# Side-chain substitutions in a nanobody against an XRE-family regulator

A surface that mixes exposed charges with small nonpolar patches poses a chemical problem: a binder must shelter the hydrocarbon while replacing the water it strips from polar groups. Such a site was examined on an actinomycete transcriptional regulator with an XRE-family helix-turn-helix domain. Nothing was assayed; all structures and effects on binding were model predictions.

Target: MADAPSPALSPEETGVDGLSQFGARVREFRKARGLTQHQLAETAGIDRKTINRIENTRYSPTLTNVFAIADALEIPANKLL

Starting nanobody: QVQLQESGGGLVQPGGSLRLSCAASGSTSDISFIGWYRQVPGKERELVATISKRGRKNFADSARGRFTISRGNAKNTVYLQMNNLKPEDTAVYYCWSLSRSDYDGRTWGQGTQVTVSS

In silico complex, binder last:
């Protein structure tokens, strides 16, 4: 008899808490590397205001944003998710 | 773990140059970012320059155009070339590295004094 399968995701994992965690991770990885938001934005090819909004959970990043930020930080994208 | 040893600090006149070296040992293949911070007594450490594993360089505004950062052969040594030095560059300079791709693998050297004075 097999155990019941675990749910794929809880509501919190797909909602605002997920955006908050993403923004926090971007900030922490950026600060650990000694980068300003401006420097991260330049490297990622993303507007500086958009980086600020992403970090403060004021903007939902696109997948393109996620991959560009991960590449600029030189980490696998899954470290941000 | 990574150990960092700075050298090359000293006293220099305004307009002069210094080259700081940072020798890394231990688990150096895990270093993702390495560079330099500086600290004036009573103030927080501030970024000077970093170089990533892929060779991307970043500089504080105060250093841009005057300082360069590079890696030596085998990438276990990092150099900070400081040109056109000013009295406000006087500080303890710390080598700094980030091990692994996570944000919790940071290591600091013990620091080297740079004094720019006439």
């Amino acid at each position: 008899m097999a155990d019941a399968p675990s749910p794929a995701l809880s509501p919190e994992e797909t909602g605002v808490d997920g955006l908050s965690q993403f923004g926090a991770r971007v900030r922490e990885f950026r600060k650990a590397r000694g980068l300003t938001q401006h420097q991260l934005a330049e490297t990622a090819g993303i507007d500086r205001k958009t980086i600020n909004r992403i970090e403060n959970t004021r903007y939902s990043p696109t997948l393109t944003n996620v991959f560009a930020i991960a590449d600029a930080l030189e980490i696998p994208a899954n470290k941000l998710l | 773990q990574v150990q960092l040893q700075e050298s090359g600090g000293g006293l220099v006149q305004p307009g002069g140059s210094l080259r700081l070296s940072c020798a890394a040992s231990g688990s150096t293949s895990d270093i993702s970012f390495i560079g330099w911070y500086r600290q004036v007594p009573g103030k927080e450490r501030e970024l000077v320059a970093t170089i990533s594993k892929r060779g991307r360089k970043n500089f504080a505004d105060s250093a841009r155009g005057r300082f360069t950062i590079s890696r030596g052969n085998a990438k276990n040594t990092v150099y900070l070339q400081m040109n056109n030095l000013k009295p406000e560059d006087t500080a303890v300079y710390y080598c700094w590295s980030l091990s692994r791709s996570d944000y919790d693998g940071r290591t600091w050297g013990q620091g080297t004094q740079v004094t720019v004075s006439s």

Residues were numbered sequentially along each chain, without an antibody scheme. Initially, the binder's CDR2 met target Asp71 and Glu74, while CDR1 and CDR3 lay against target Arg33, with CDR3 also covering helical Glu28, Phe29 and Ala32. Each mutant was built from and compared with the working design, the best so far. All substitutions were in the binder.

## F33L, S52Y and R56K

These substitutions appeared to impair predicted binding severely. Binder Phe33 had rested against target Arg33, Ser52 had hydrogen-bonded to target Glu74, and Arg56 had formed salt bridges with target Asp71 and Glu74. No reliable complex emerged, leaving the cause unresolved.

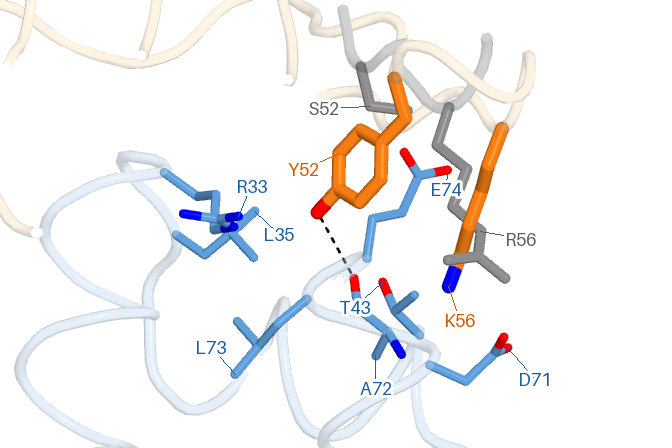
R56K and S52Y near target Asp71 and Glu74, with old side chains gray, new ones orange and target residues blue. The close-ups each come from a single predicted structure, whose polar contacts are dashed; the text counts only contacts that most of the models share.

## F33A and S52A

If F33A and S52A were made, binding would probably be badly compromised. Alanine offered neither a ring for target Arg33 nor a hydroxyl for Glu74, and either loss might explain the uncertain docking.

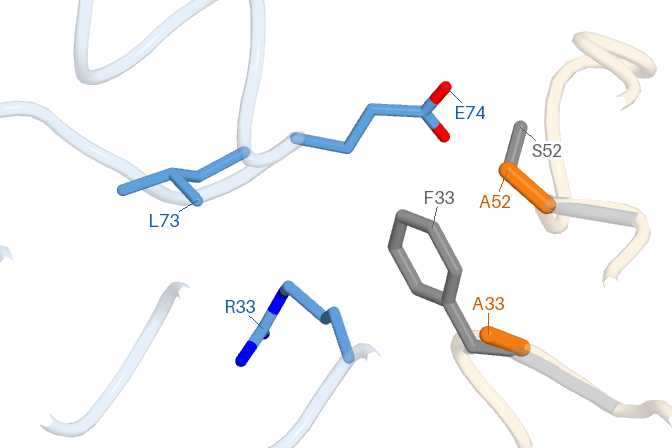
F33A and S52A, overlaid on the earlier pose, near target Arg33 and Glu74.

## S32N, L98I and S99N

For this mutant, predicted association was favored over the working design. Where Ser32 had only grazed target Arg33, the longer Asn32 hydrogen-bonded to it and to the Glu74 backbone. Previously unengaged position 99 gained a backbone hydrogen bond to Arg33, while Ile98 kept leucine's contact with target Ala32 but not Arg33. The added bonds plausibly helped, and all three substitutions were carried forward.

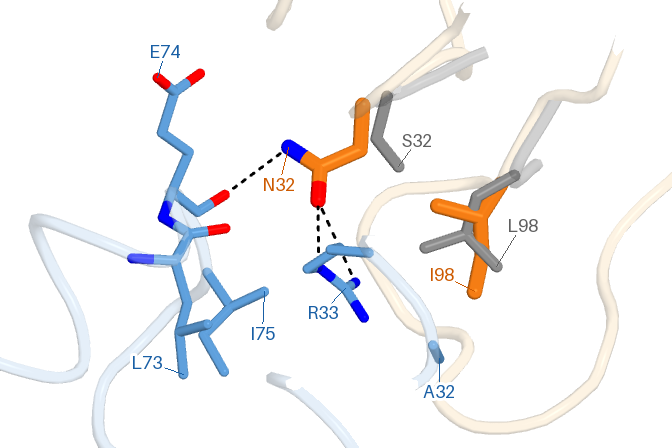
L98I and S32N beside target Ala32, Arg33 and Glu74.

## W96F and Y103Q

Upon W96F and Y103Q, the modelled complex formed far less readily. Binder Trp96 had covered target Ala32 and Arg33, and Tyr103 had covered Glu28 and Phe29. Reduced nonpolar surface may explain why no dependable placement was found.

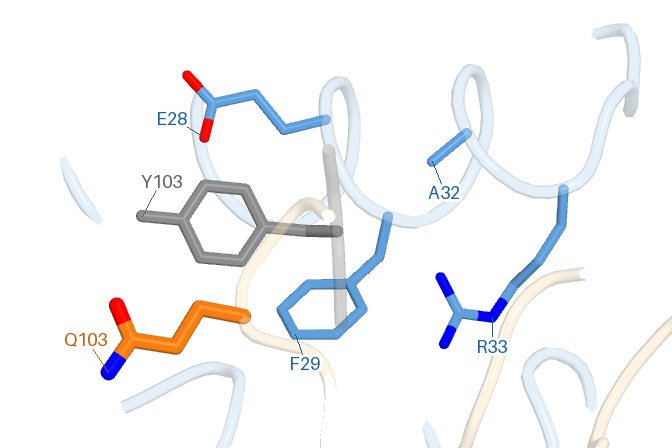
Y103Q, overlaid on the earlier pose, near target Glu28 and Phe29.

## F33M and S52F

This mutant was predicted to bind much less strongly, and its position was unresolved. Methionine replaced the ring touching target Arg33 and Leu35, and the bulky Phe52 could not reproduce serine's hydrogen bond to target Glu74.

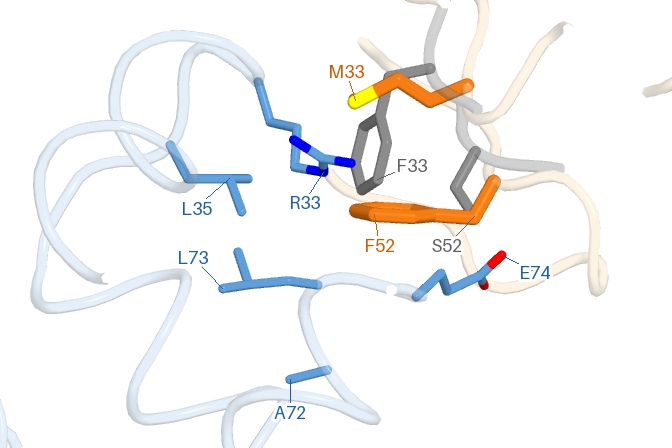
F33M and S52F near target Arg33, Leu35 and Glu74.

## R54E, D102G and Y103M

Together these appeared to weaken modelled binding greatly. Binder Gly102 kept the backbone bond to target Arg33, and Met103 still touched Glu28 and Phe29. Position 54, however, exchanged a salt bridge to target Asp71 for a negative charge beside Asp71 and Glu74, suggesting repulsion.

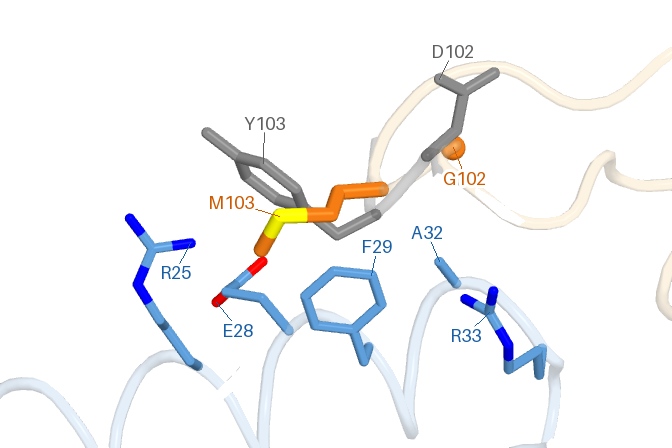
Y103M and D102G beside target Glu28, Phe29 and Arg33.

## T50E, R100E and S101R

With these substitutions, binding would probably suffer heavily. Binder Arg100 had lain along target Ile75 and Pro76, whereas Thr50 and Ser101 had been peripheral. Without a credible complex, the three charge changes could not be disentangled.

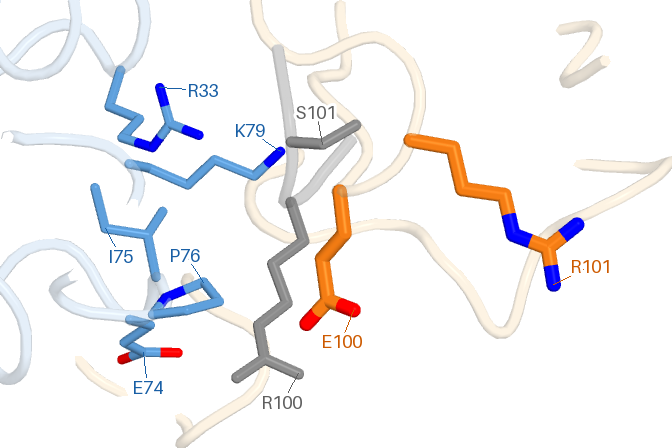
R100E and S101R, overlaid on the earlier pose, near target Ile75, Pro76 and Lys79.

## N58L, S101R and D104I

Predicted association was on par with the working design, which was retained. Binder Leu58 touched target Leu35 and Gln39 as asparagine had, and Arg101 remained marginal. Ile104 newly reached target Glu28 and Phe29, but Tyr103 lost Glu28, so gains and losses may have cancelled.

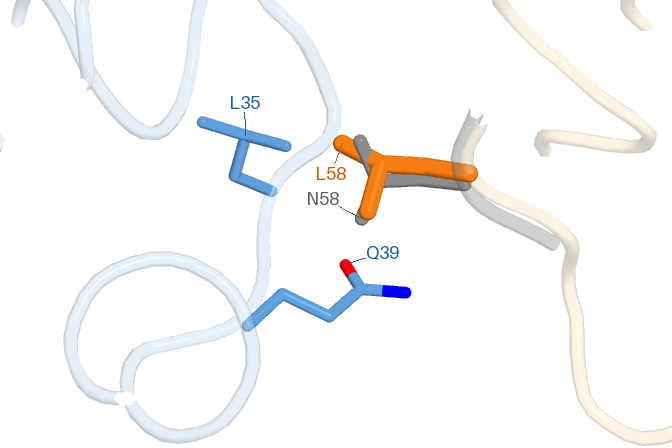
N58L beside target Leu35 and Gln39.

## S52F and Y103V

Upon this pair of substitutions, the computed complex formed much less readily and lacked a trustworthy orientation. The hydroxyl serving target Glu74 was again removed, and valine offered target Phe29 less surface than tyrosine had; either could have mattered.

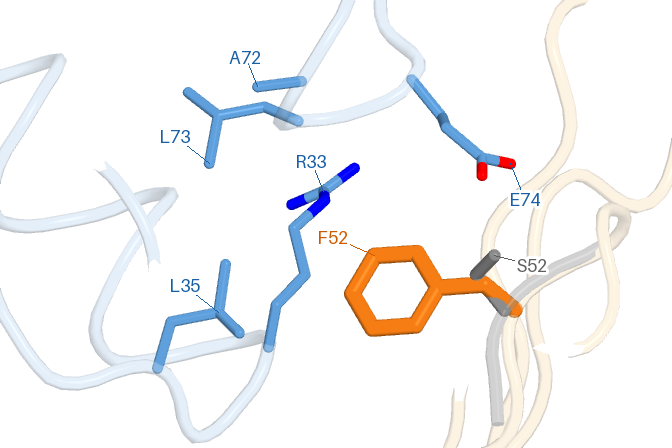
S52F near target Leu73 and Glu74.

## K53R and Y103I

This mutant was predicted to bind more strongly and became the working design. Lys53 had scarcely reached target Glu74, whereas Arg53 made a backbone hydrogen bond to it. Ile103 preserved the contacts with target Glu28 and Phe29, suggesting that an aliphatic side chain could serve there. Neither substitution was tested alone.

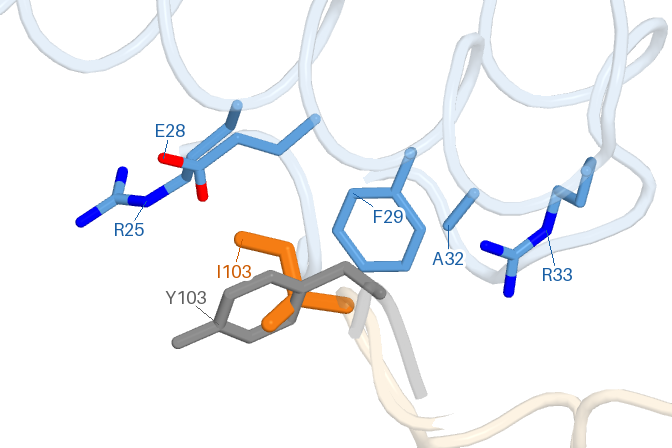
Y103I beside target Glu28 and Phe29.

## I98V, N99S and R106Q

These substitutions appeared to reduce predicted binding sharply. Val98 largely withdrew from target Ala32 and Arg33, and binder positions 99 and 102 lost their backbone bonds to Arg33. Position 106 remained marginal. The shorter side chains may have loosened CDR3's hold.

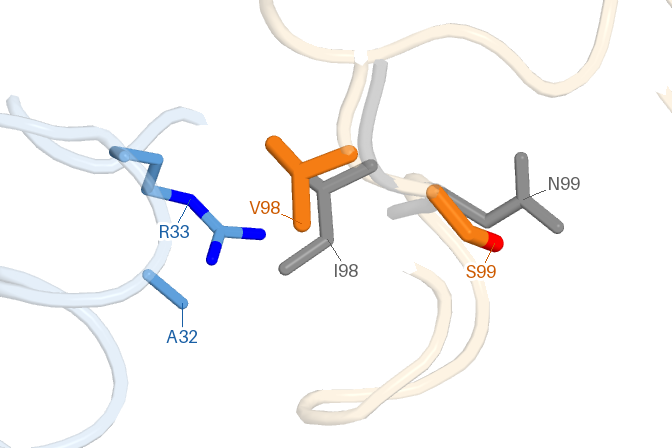
I98V and N99S beside target Ala32 and Arg33.

## R54E and S101R

If these were introduced, binding would probably be greatly compromised. Binder Glu54 forfeited the salt bridge to target Asp71 and placed like charge near Glu74. Since S101R changed little here and had been tolerated in an earlier combination, the charge reversal was the likelier cause.

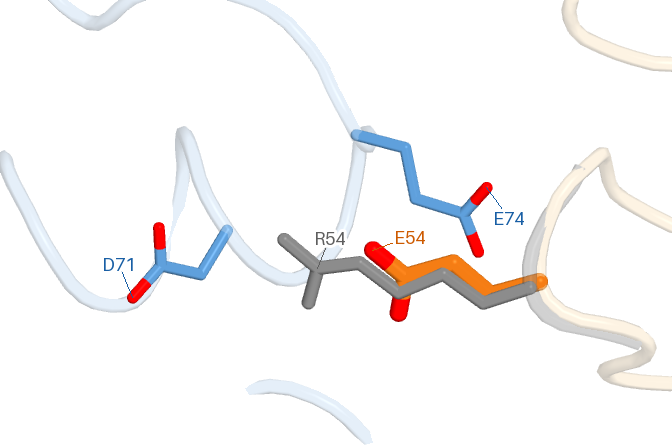
R54E beside target Asp71 and Glu74.

## R100I and D104S

Predicted association was favored over the working design, and both substitutions were kept. Binder Ile100 retained contact with target Ile75 but gave up Pro76; Ser104, like aspartate, only brushed target Ala32. Isoleucine may suit a nonpolar neighbor, but the contacts did not clearly explain the gain.

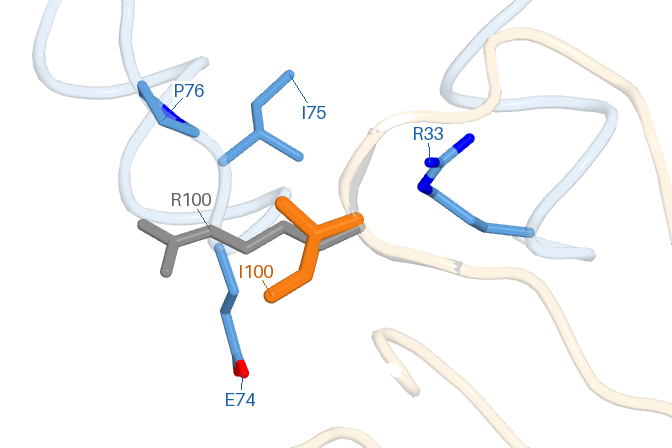
R100I near target Ile75 and Pro76.

## W96F and R106H

Upon these substitutions, the modelled complex formed far less readily. Binder His106 added a hydrogen bond to the target Ala32 backbone, but Phe96 lost Arg33 and scarcely reached Ala32. Binder Asn32, Asn99 and Ile100 also lost contacts, suggesting that the larger indole had supported the surrounding interface.

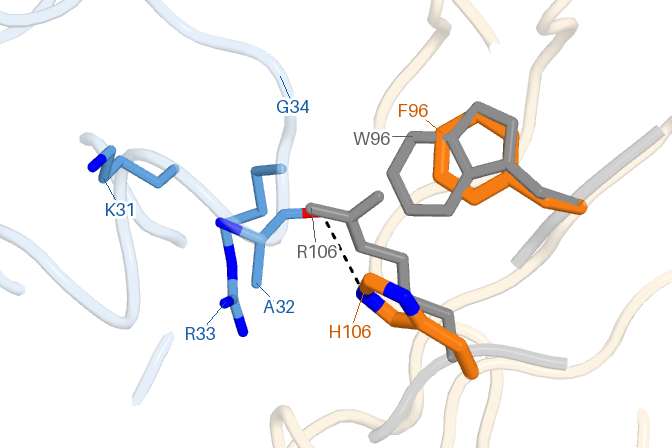
R106H and W96F beside target Ala32 and Arg33.

## D102S and R106H

This mutant was predicted to bind about as strongly as the working design, which stood. Binder Ser102 kept the bond to target Arg33, a backbone interaction needing no carboxylate, and His106 touched Ala32 as arginine had. This tolerance implicated W96F in the preceding loss.

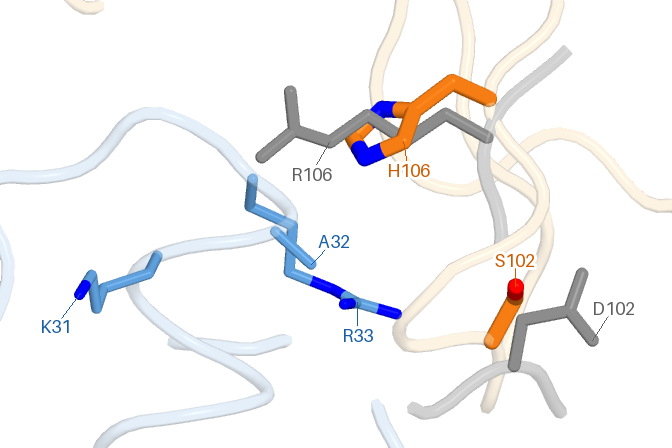
D102S and R106H beside target Ala32 and Arg33.

## I34M, R56T and R106H

This combination appeared to impair predicted binding. Binder Thr56 lost arginine's salt bridges to target Asp71 and Glu74 and most of its contact with Thr43. His106 bonded to the target Ala32 backbone, Trp96 lost Ala32, and position 34 stayed off the interface. No single cause was established.

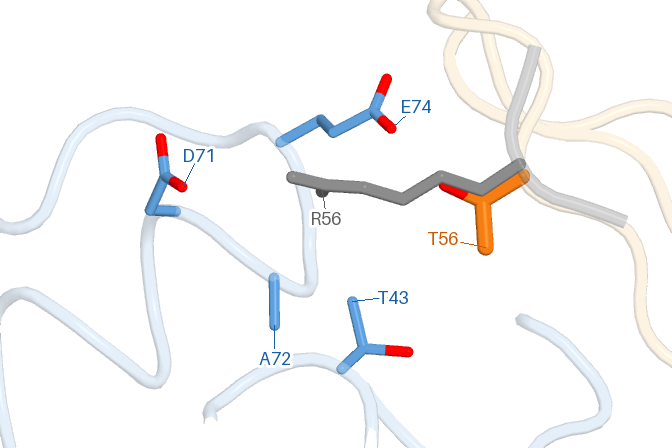
R56T near target Thr43, Asp71 and Glu74.

## R56T and D102S

If these were made, binding would probably be essentially untouched; the working design was retained. The same salt bridges disappeared, while binder Ser102 kept its backbone bond to target Arg33. Arg56 therefore seemed dispensable, and the preceding decline may have involved I34M or the combination.

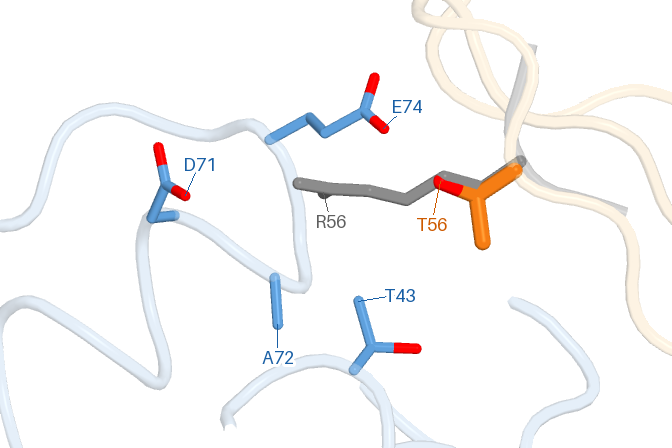
R56T beside target Asp71, Ala72 and Glu74.

## F33W, R54Q and S104A

Predicted association was strongly disfavored relative to the working design. Binder Trp33 kept target Arg33 and Leu35 and hydrogen-bonded to the Leu73 backbone, while position 104 stayed marginal. Neutral Gln54 lost the salt bridge and hydrogen bond to target Asp71, a plausible cause, although tryptophan's bulk could have contributed.

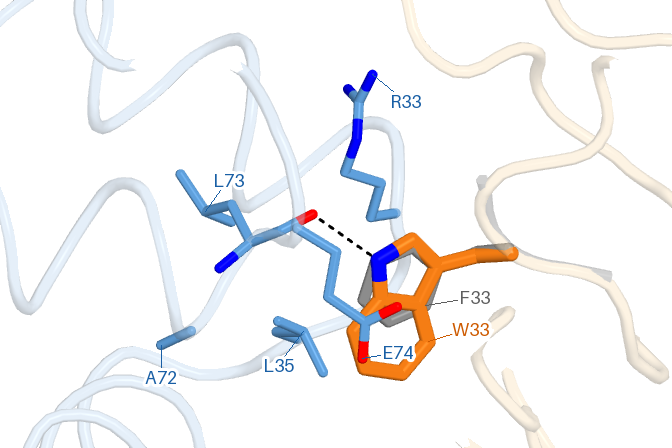
F33W near target Arg33, Leu35 and Leu73.

## The final design and the target's preferences

The best design carried S32N, K53R, L98I, S99N, R100I, Y103I and D104S. It had a confidently modelled interface and was predicted to bind far better than the starting nanobody.

Final nanobody: QVQLQESGGGLVQPGGSLRLSCAASGSTSDINFIGWYRQVPGKERELVATISRRGRKNFADSARGRFTISRGNAKNTVYLQMNNLKPEDTAVYYCWSINISDISGRTWGQGTQVTVSS

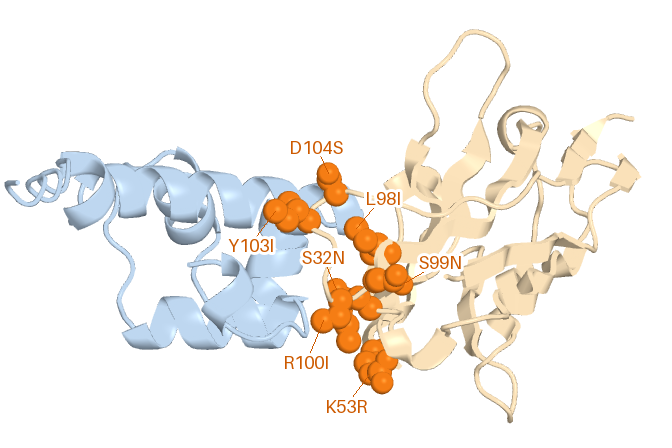
The final complex, with the target pale blue, the binder pale orange and side chains differing from the start as orange spheres.

The predictions favored a binder that surrounded target Arg33 with both nonpolar surface and hydrogen bonds. Phe33, Trp96 and Ile98 supplied the surface, while Asn32 and the backbone at 99, 102 and 103 supplied the bonds. Isoleucine suited binder positions 100 and 103, facing target Ile75 and Phe29 respectively. At the acidic patch of target Asp71 and Glu74, they favored a small hydroxyl at binder position 52 and arginine at 53 and 54, whereas Arg56 could be replaced in one combination.

The changes to avoid were an acidic or neutral replacement for Arg54, smaller side chains at 96, 98 and 99, and replacement of Phe33 or Ser52. Because substitutions always came in groups, these preferences remained inferences, best supported for the positive charge at 54 and the tryptophan at 96.